# Mutating a nanobody against a Kaumoebavirus Orf172 domain

The surface this nanobody covers is a stretch of β-strand rich in aromatic side chains, bordered by a helix and loops that bring in acidic and basic groups. It belongs to the bacteriophage T5 Orf172 DNA-binding domain-containing protein of Kaumoebavirus. All structures and binding effects here are computed, and none is measured in a lab.

Target sequence: MEYVYLVRKEIAAKEGAPVCKIGRTSGKPWNRVNTYGDCEIFFVWQVADSKAVERILKKEFRARFQSIKTFGNPQEDFAGDIEEMKKIFMNTVINSTSSTPST

Starting nanobody: EVQLVESGGGLVQAGGSLRLSCAASGFTFRNYFVYWYRQAPGKEREWVAAIFLYDFTVYADSVKGRFTISRDNSKNTVYLQMNSLKPEDTAVYYCNVLRVTRDEGMQFYWGQGTQVTVSS

A model of the two together, with the target as the first chain:
């Protein structure tokens, strides 16, 4: 079971900061979420190939939002309009996964 | 113990309506999402509708405009209102609940399903 998700991490959520993270998991989704603390989870979507869908999502987000990466830190966050992020995320995953049912 | 109970299925004529319920018990709700799936005989399970944080709703193209998902938090229940039903909507309908907690992370629960049969 593979998933992609859109979250706002605990620190950003507490401050209302307009910063989100796209993530994926190729295993049990609950293991990944435990690393985010009390995050806001906007979406979780089952996909056939989470690496491919995450790549598409990040490409769309980099085109529209400010990418935040720190040297030596592999995590990438995005800053921008949260409501637009929600729209872009859902449109992208629905269009990318139309043929693969969830279990 | 966590339990999900779907109800509201049955036999209905084409063009009719049904309202499915997914009632949850046995856990404390924080940040939960509900997905409705359906499976027709001999076919793979397909996603139908979902409700996310702040009641953000999404629908499969095949049901847009006919189905409405909603939530009543006072009853720990999610509804799927199905209008203008077609024979191709015939399936077993399942609710799938994603519960998120700080201590346990993301946990998925499935109901047993409820049969919907639409006659022509």
């Amino acid at each position: 079971m593979e998933y992609v998700y859109l979250v706002r991490k605990e620190i950003a959520a507490k401050e209302g900061a307009p910063v989100c993270k796209i993530g994926r998991t190729s295993g049990k989704p609950w293991n990944r979420v435990n690393t985010y603390g009390d995050c806001e989870i906007f979406f979780v979507w089952q996909v056939a190939d989470s690496k491919a869908v995450e790549r598409i999502l990040k490409k769309e987000f980099r085109a529209r939002f400010q990418s935040i990466k720190t040297f030596g830190n592999p995590q990438e966050d995005f800053a921008g309009d949260i409501e637009e992020m929600k729209k872009i995320f859902m449109n992208t995953v629905i269009n990318s996964t139309s043929s693969t049912p969830s279990t | 113990e966590v339990q999900l109970v779907e109800s509201g299925g049955g036999l209905v004529q084409a063009g009719g309506s049904l309202r499915l319920s997914c009632a949850a018990s046995g856990f404390t709700f924080r940040n939960y999402f509900v997905y409705w799936y359906r499976q027709a005989p001999g076919k793979e399970r397909e996603w139908v509708a979902a409700i996310f944080l702040y009641d953000f709703t999404v629908y499969a193209d095949s049901v847009k405009g006919r189905f409405t998902i909603s939530r009543d938090n006072s009853k720990n229940t999610v509804y799927l209102q199905m209008n203008s039903l077609k024979p191709e909507d015939t399936a077993v309908y399942y609710c799938n609940v994603l519960r998120v907690t700080r201590d346990e992370g993301m946990q998925f629960y499935w109901g047993q399903g409820t049969q919907v049969t639409v006659s022509s």

Numbering is sequential along each chain. Mutations are always in the nanobody, and each mutant is built on and compared with the incumbent, the best design so far.

## Phe52Asn/Leu53Trp/Leu98Ile

In CDR2, Phe52 rests on target Phe43 and Trp45, and Leu53 on target Glu40 and Phe42. CDR3's Leu98 meets target Val44. There is reason to expect much weaker binding from this trio. No reliable pose emerges. Trading an aromatic ring for a small amide plausibly hurts, but the three effects cannot be separated.

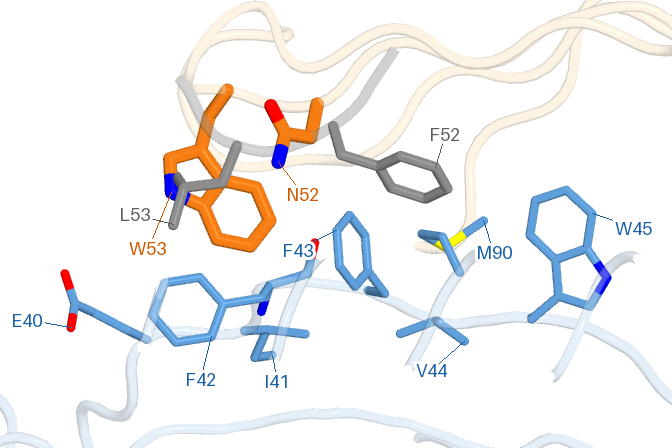
Leu53Trp and Phe52Asn on the incumbent's pose near target Glu40, Phe43 and Trp45, with old side chains gray, new ones orange and target residues blue. Here and below, any dashes link polar atoms that lie close in one sampled model; the text follows the consensus of the predictions, so the two can differ.

## Tyr35Lys/Gly105Arg/Phe108Gly

Tyr35 in CDR1 hydrogen-bonds to the backbone of target Val44. In CDR3, Gly105 grazes target Trp30 and Phe108 leans on target Tyr3. Adding these mutations should weaken binding greatly. The placement becomes uncertain, perhaps because two rings vanish and two charges arrive beside largely nonpolar partners.

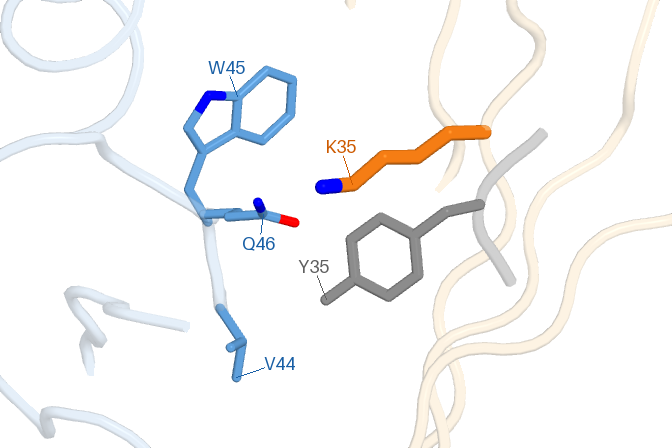
Tyr35Lys with target Val44, Trp45 and Gln46.

## Tyr54Asn/Phe56Asn/Gly105Leu

In CDR2, Tyr54 hydrogen-bonds to target Glu40 and Phe56 lies against target Phe43, while Gly105 just brushes target Trp30. The predicted effect is a large drop in engagement, with no dependable pose. Asparagine can hydrogen-bond, but it probably lacks the reach and flat surface of either ring.

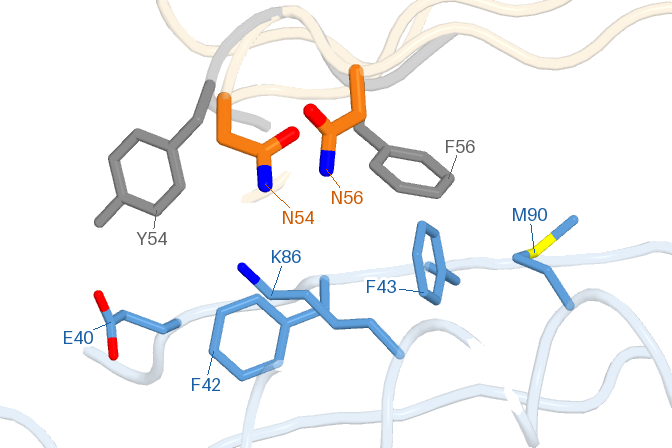
Phe56Asn and Tyr54Asn overlaid on the incumbent's pose, with target Glu40, Phe42 and Phe43.

## Val100Met/Glu104Gln/Met106Trp

Within CDR3, Val100 touches target Ile41, Met106 touches target Trp30, and Glu104 has no stable partner. This mutant is modelled to bind far less strongly than the incumbent. Its position is unresolved, so crowding by the two larger side chains is only a guess.

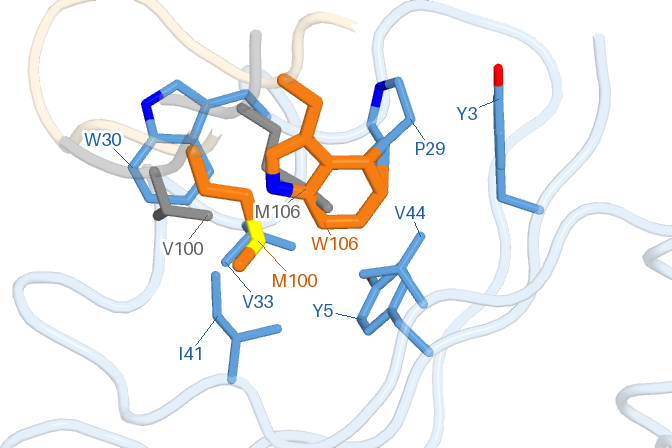
Met106Trp and Val100Met near target Trp30, Ile41 and Val44.

## Phe33Trp/Leu53Asp/Gly105Leu

CDR1's Phe33 covers target Ile41 and Val44, Leu53 sits on target Glu40 and Phe42, and Gly105 skims target Trp30. Expect much weaker binding here. No convincing complex forms. Asp53 might be repelled by target Glu40, though either other mutation could matter too.

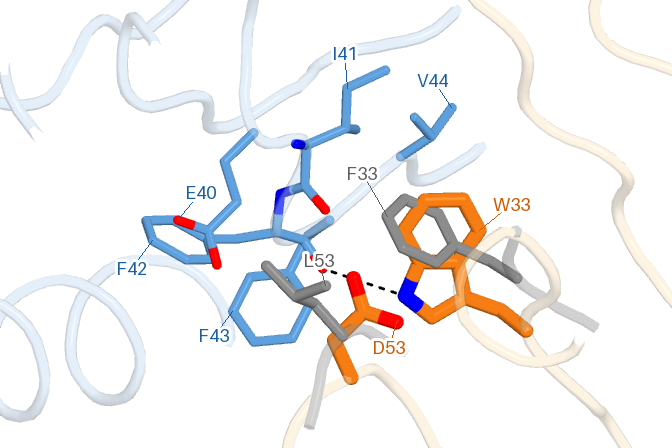
Phe33Trp and Leu53Asp along target Glu40 through Val44.

## Phe52Ile/Leu53Phe/Met106Val

Phe52 contacts target Phe43 and Trp45, Leu53 target Glu40 and Phe42, and Met106 target Trp30. These swaps should loosen binding severely, and they leave no trustworthy pose. All three stay hydrophobic, which suggests that shape matters as well as greasiness.

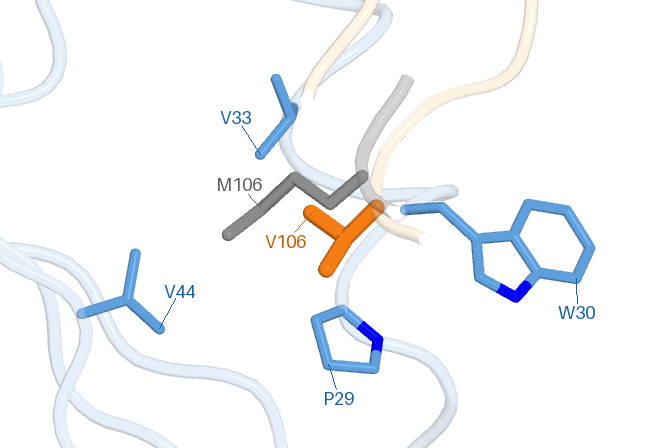
Met106Val laid onto the incumbent's pose, near target Pro29, Trp30 and Val33.

## Arg30Ser

Arg30 in CDR1 makes no lasting contact with the target. With serine there, computed engagement falls sharply and the nanobody cannot be placed with confidence. The contacts do not explain this result.

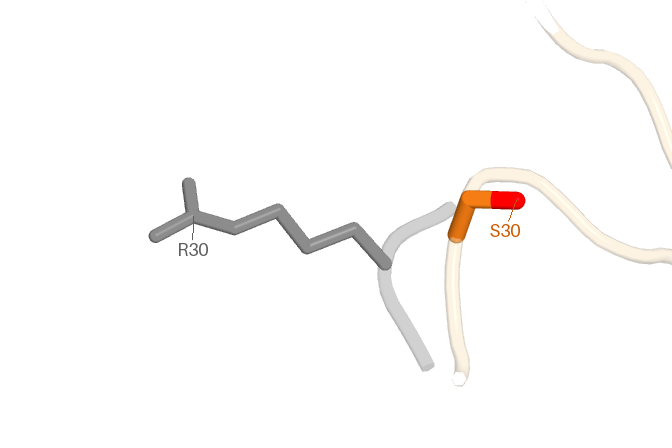
Arg30Ser, with no target residue near enough to draw.

## Phe33Leu/Val100Ala/Met106Phe

Phe33 and Val100 share target Ile41, Phe33 also reaches target Val44, and Met106 lies on target Trp30. The mutant is predicted to bind far more weakly, without a settled pose. Shrinking both partners of target Ile41 may leave a gap, although Met106Phe could also contribute.

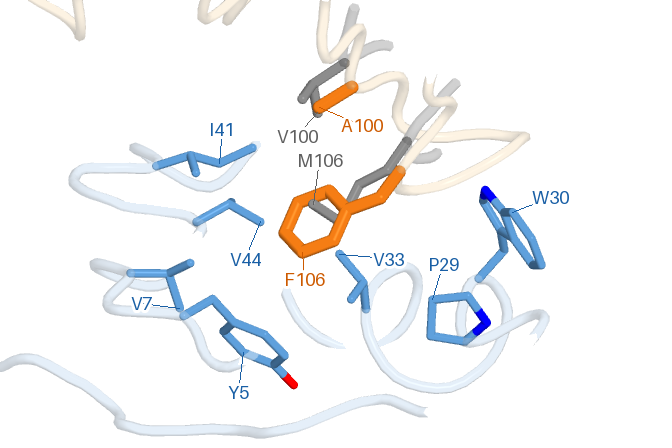
Met106Phe and Val100Ala near target Trp30, Val33 and Ile41.

## Tyr54Asp

Tyr54 hydrogen-bonds to target Glu40. There is reason to expect that aspartate makes binding much weaker. No pose is secure, but the chemistry suggests a cause: a long hydrogen-bond donor gives way to a short acid near another acid.

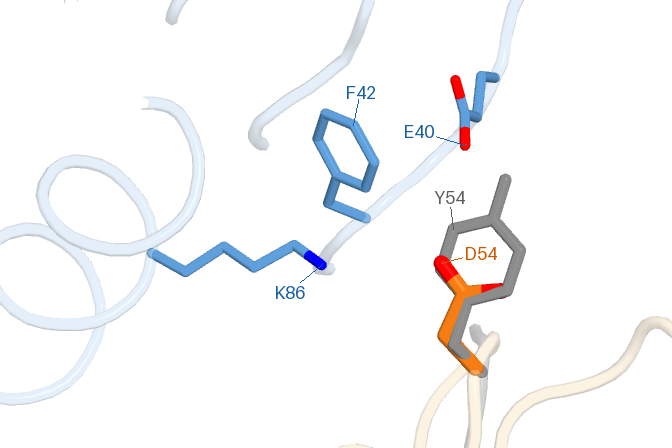
Tyr54Asp with target Glu40, Phe42 and Lys86.

## Arg102Gly

CDR3's Arg102 lies against target Asp38 and forms a salt bridge with it. Glycine here should reduce binding substantially. The docking becomes unreliable, plausibly because the loop loses a polar anchor and gains flexibility.

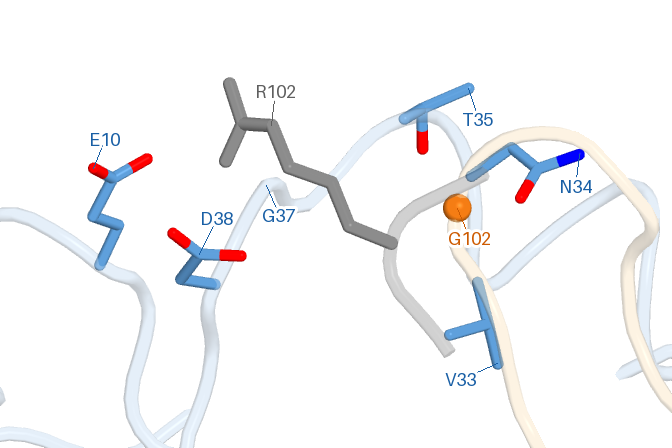
Arg102Gly on the incumbent's pose, near target Asn34, Gly37 and Asp38.

## Leu98Met/Val100Thr/Arg102Leu

These CDR3 residues meet target Val44, Ile41 and Asp38, respectively. Predicted engagement is lower than the incumbent's, though the drop is less severe than with Arg102Gly. The pose is again uncertain. Leucine cannot replace arginine's polar interactions, but its share of the loss is unknown.

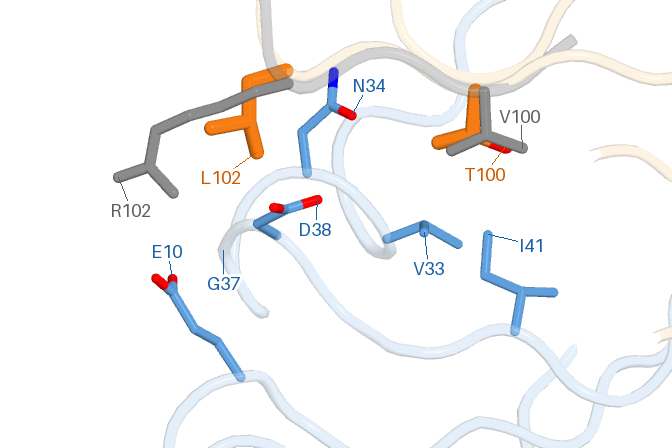
Arg102Leu and Val100Thr near target Gly37, Asp38 and Ile41.

## Val58Trp

Val58 in CDR2 touches Met90 on a target helix. The tryptophan mutant is modelled to bind more strongly and becomes the incumbent. Trp58 keeps target Met90 and also reaches target Lys87. Elsewhere, Phe33 picks up target Phe42 and Phe43, and Phe52 gains target Met90. The broad indole probably covers helix surface that valine cannot reach, including lysine's nonpolar stem, and helps the neighboring rings settle.

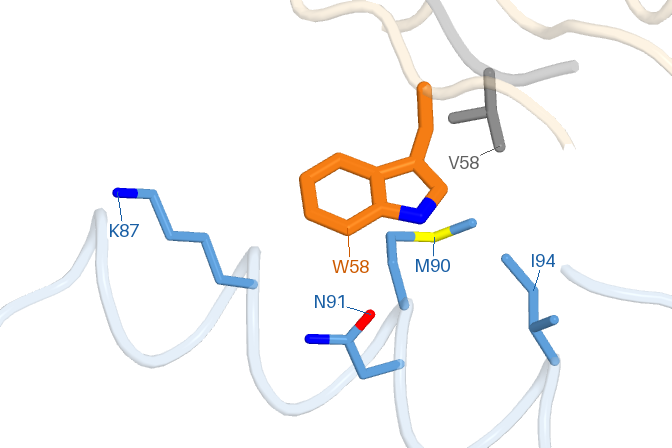
Val58Trp with target Lys87, Met90, Asn91 and Ile94.

## Phe52Leu

Phe52 now sits among target Phe43, Trp45 and Met90. Expect leucine to make binding far weaker. No credible pose remains. Together with the asparagine and isoleucine mutants, this suggests that the aromatic and sulfur-containing cluster favors a flat ring.

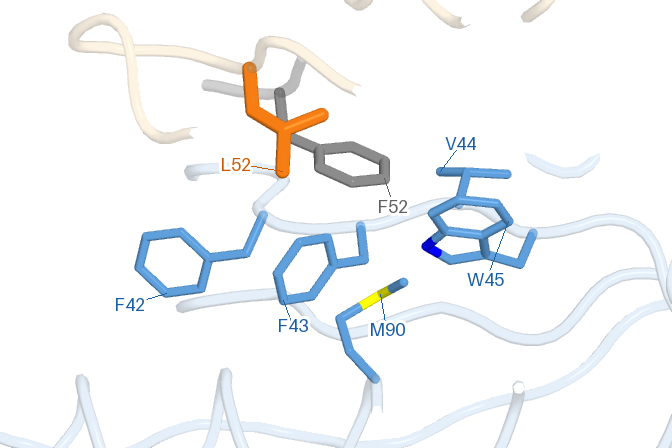
Phe52Leu beside target Phe43, Trp45 and Met90.

## Arg30Ser/Phe56Tyr/Glu104Arg

In the incumbent, Phe56 contacts target Phe43 and Lys86, while Arg30 and Glu104 have no steady partners. Adding all three mutations should weaken binding greatly, and the complex is poorly defined. Only Phe56Tyr alters an established contact, but this mutant cannot isolate it.

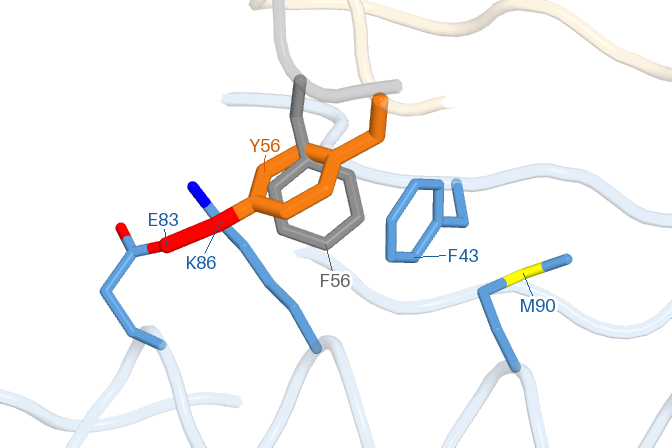
Phe56Tyr with target Phe43, Glu83, Lys86 and Met90.

## Phe56Tyr

This mutation alone adds a hydroxyl to the ring touching target Phe43 and Lys86. Computed engagement drops steeply, with no firm placement. It is therefore enough to account for the preceding mutant's loss. The hydroxyl may be hard to accommodate without a hydrogen-bonding partner.

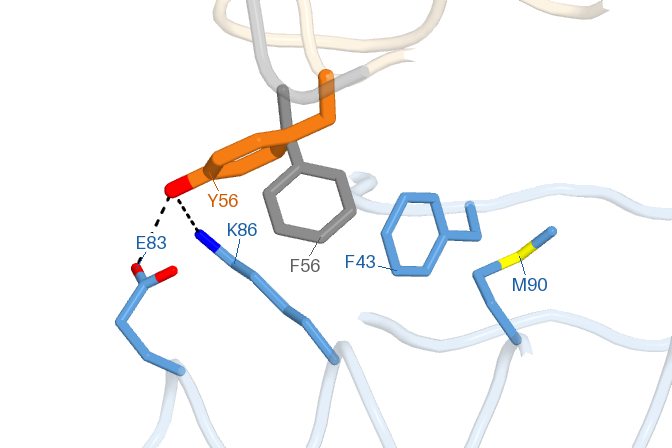
The single mutation Phe56Tyr near target Phe43, Glu83 and Lys86.

## Phe56Met/Val100Leu/Phe108Tyr

Phe56 lies on target Phe43 and Lys86, Val100 on target Trp30 and Ile41, and Phe108 on target Tyr3. This mutant is predicted to bind much less strongly, and its pose is in doubt. Even conservative swaps may disturb a close fit, though none can be singled out.

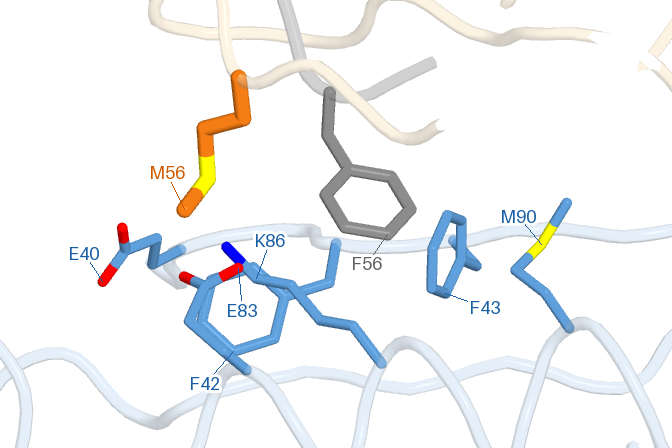
Phe56Met near target Phe43, Lys86 and Met90.

## Tyr54Asp/Phe56Trp/Trp58Val

Tyr54 hydrogen-bonds to target Glu40 and rests on it and target Phe42. Phe56 meets target Phe43 and Lys86, and Trp58 covers target Lys87 and Met90. There is reason to expect weaker binding from this set.

The nanobody shifts. Trp56 spans target Phe43, Lys86, Lys87 and Met90, and Val58 touches target Trp45 and Met90. Asp54 has no steady contact, Leu53 leaves target Glu40 and Phe42, and Met106 loses target Tyr3. Trp56 seems to take over some helix coverage without making up for the losses along the strands.

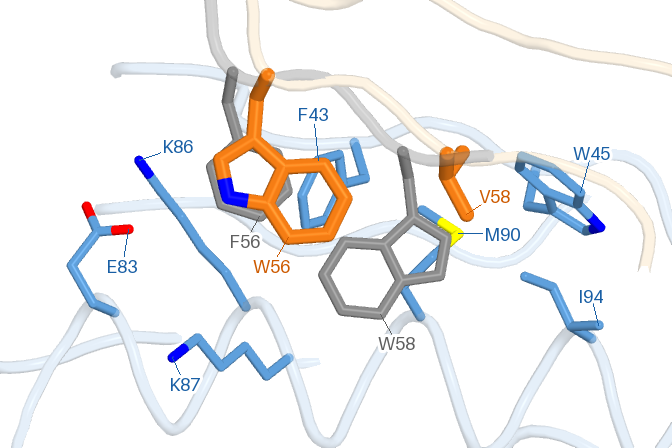
Phe56Trp and Trp58Val with target Phe43, Trp45, Lys87 and Met90.

## Arg30Ser/Asp103Glu/Glu104Arg

None of these three residues holds a steady contact with the target. Changing them together should tighten binding, and the mutant becomes the incumbent.

Ser30 and Glu103 still lack partners, and Arg104 only grazes target Gly27. However, framework Tyr37 gains a hydrogen bond to target Ser102, and Arg102 gains one to the backbone of target Gly37. The effect may be indirect, through CDR3's shape or charge. No single mutation can be credited, especially since Arg30Ser alone is strongly unfavorable in the starting design's prediction.

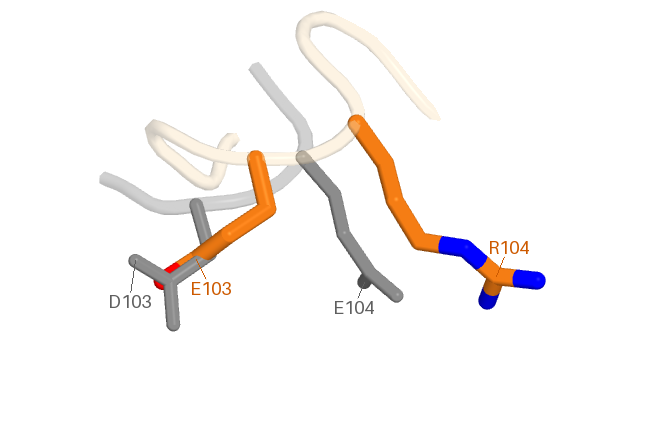
Glu104Arg and Asp103Glu, with no target residue close enough to draw.

## What this target wants from a binder

The best design overall carries Arg30Ser/Val58Trp/Asp103Glu/Glu104Arg. Its predicted binding is far better than the start's, with moderate confidence in the modelled interface.

Final nanobody: EVQLVESGGGLVQAGGSLRLSCAASGFTFSNYFVYWYRQAPGKEREWVAAIFLYDFTWYADSVKGRFTISRDNSKNTVYLQMNSLKPEDTAVYYCNVLRVTRERGMQFYWGQGTQVTVSS

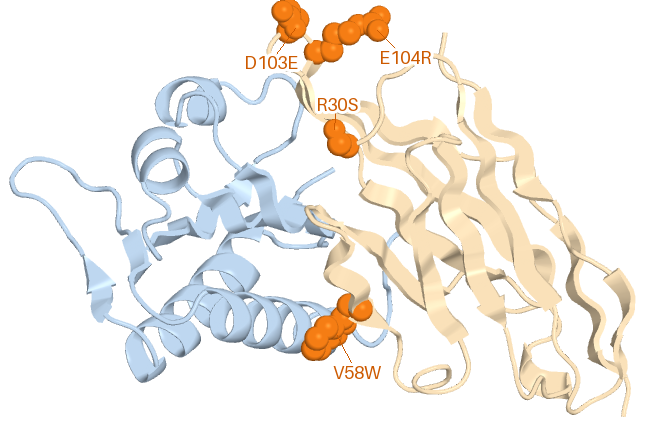
The final complex, with the target pale blue, the nanobody pale orange and the side chains that differ from the start as orange spheres.

The predictions favor aromatic coverage of the target strand from Ile41 to Trp45, supplied by the nanobody's Phe33, Phe52 and Phe56, with framework Trp47 alongside. Extending that coverage to target Lys87 and Met90 with Trp58 is the one gain traced to a single mutation.

They also favor specific hydrogen bonds: Tyr54 to target Glu40, Tyr35 to the backbone of target Val44, and Arg102 to the backbone of target Gly37. The original salt bridge to target Asp38 is absent from the final model. Nonpolar Leu53 covers target Phe42, while Leu98, Val100, Met106 and Phe108 fit around target Tyr3, Trp30, Ile41 and Val44. These positions are only mutated in combinations, so their individual needs are less certain.

In the nanobody, the predictions argue against losing the ring at 52, placing an acid at 54, adding a hydroxyl at 56 or stripping the side chain from 102. Positions with little contact, such as 30, 103 and 104, can also sway the computed result, so they are best judged in the context of the whole design.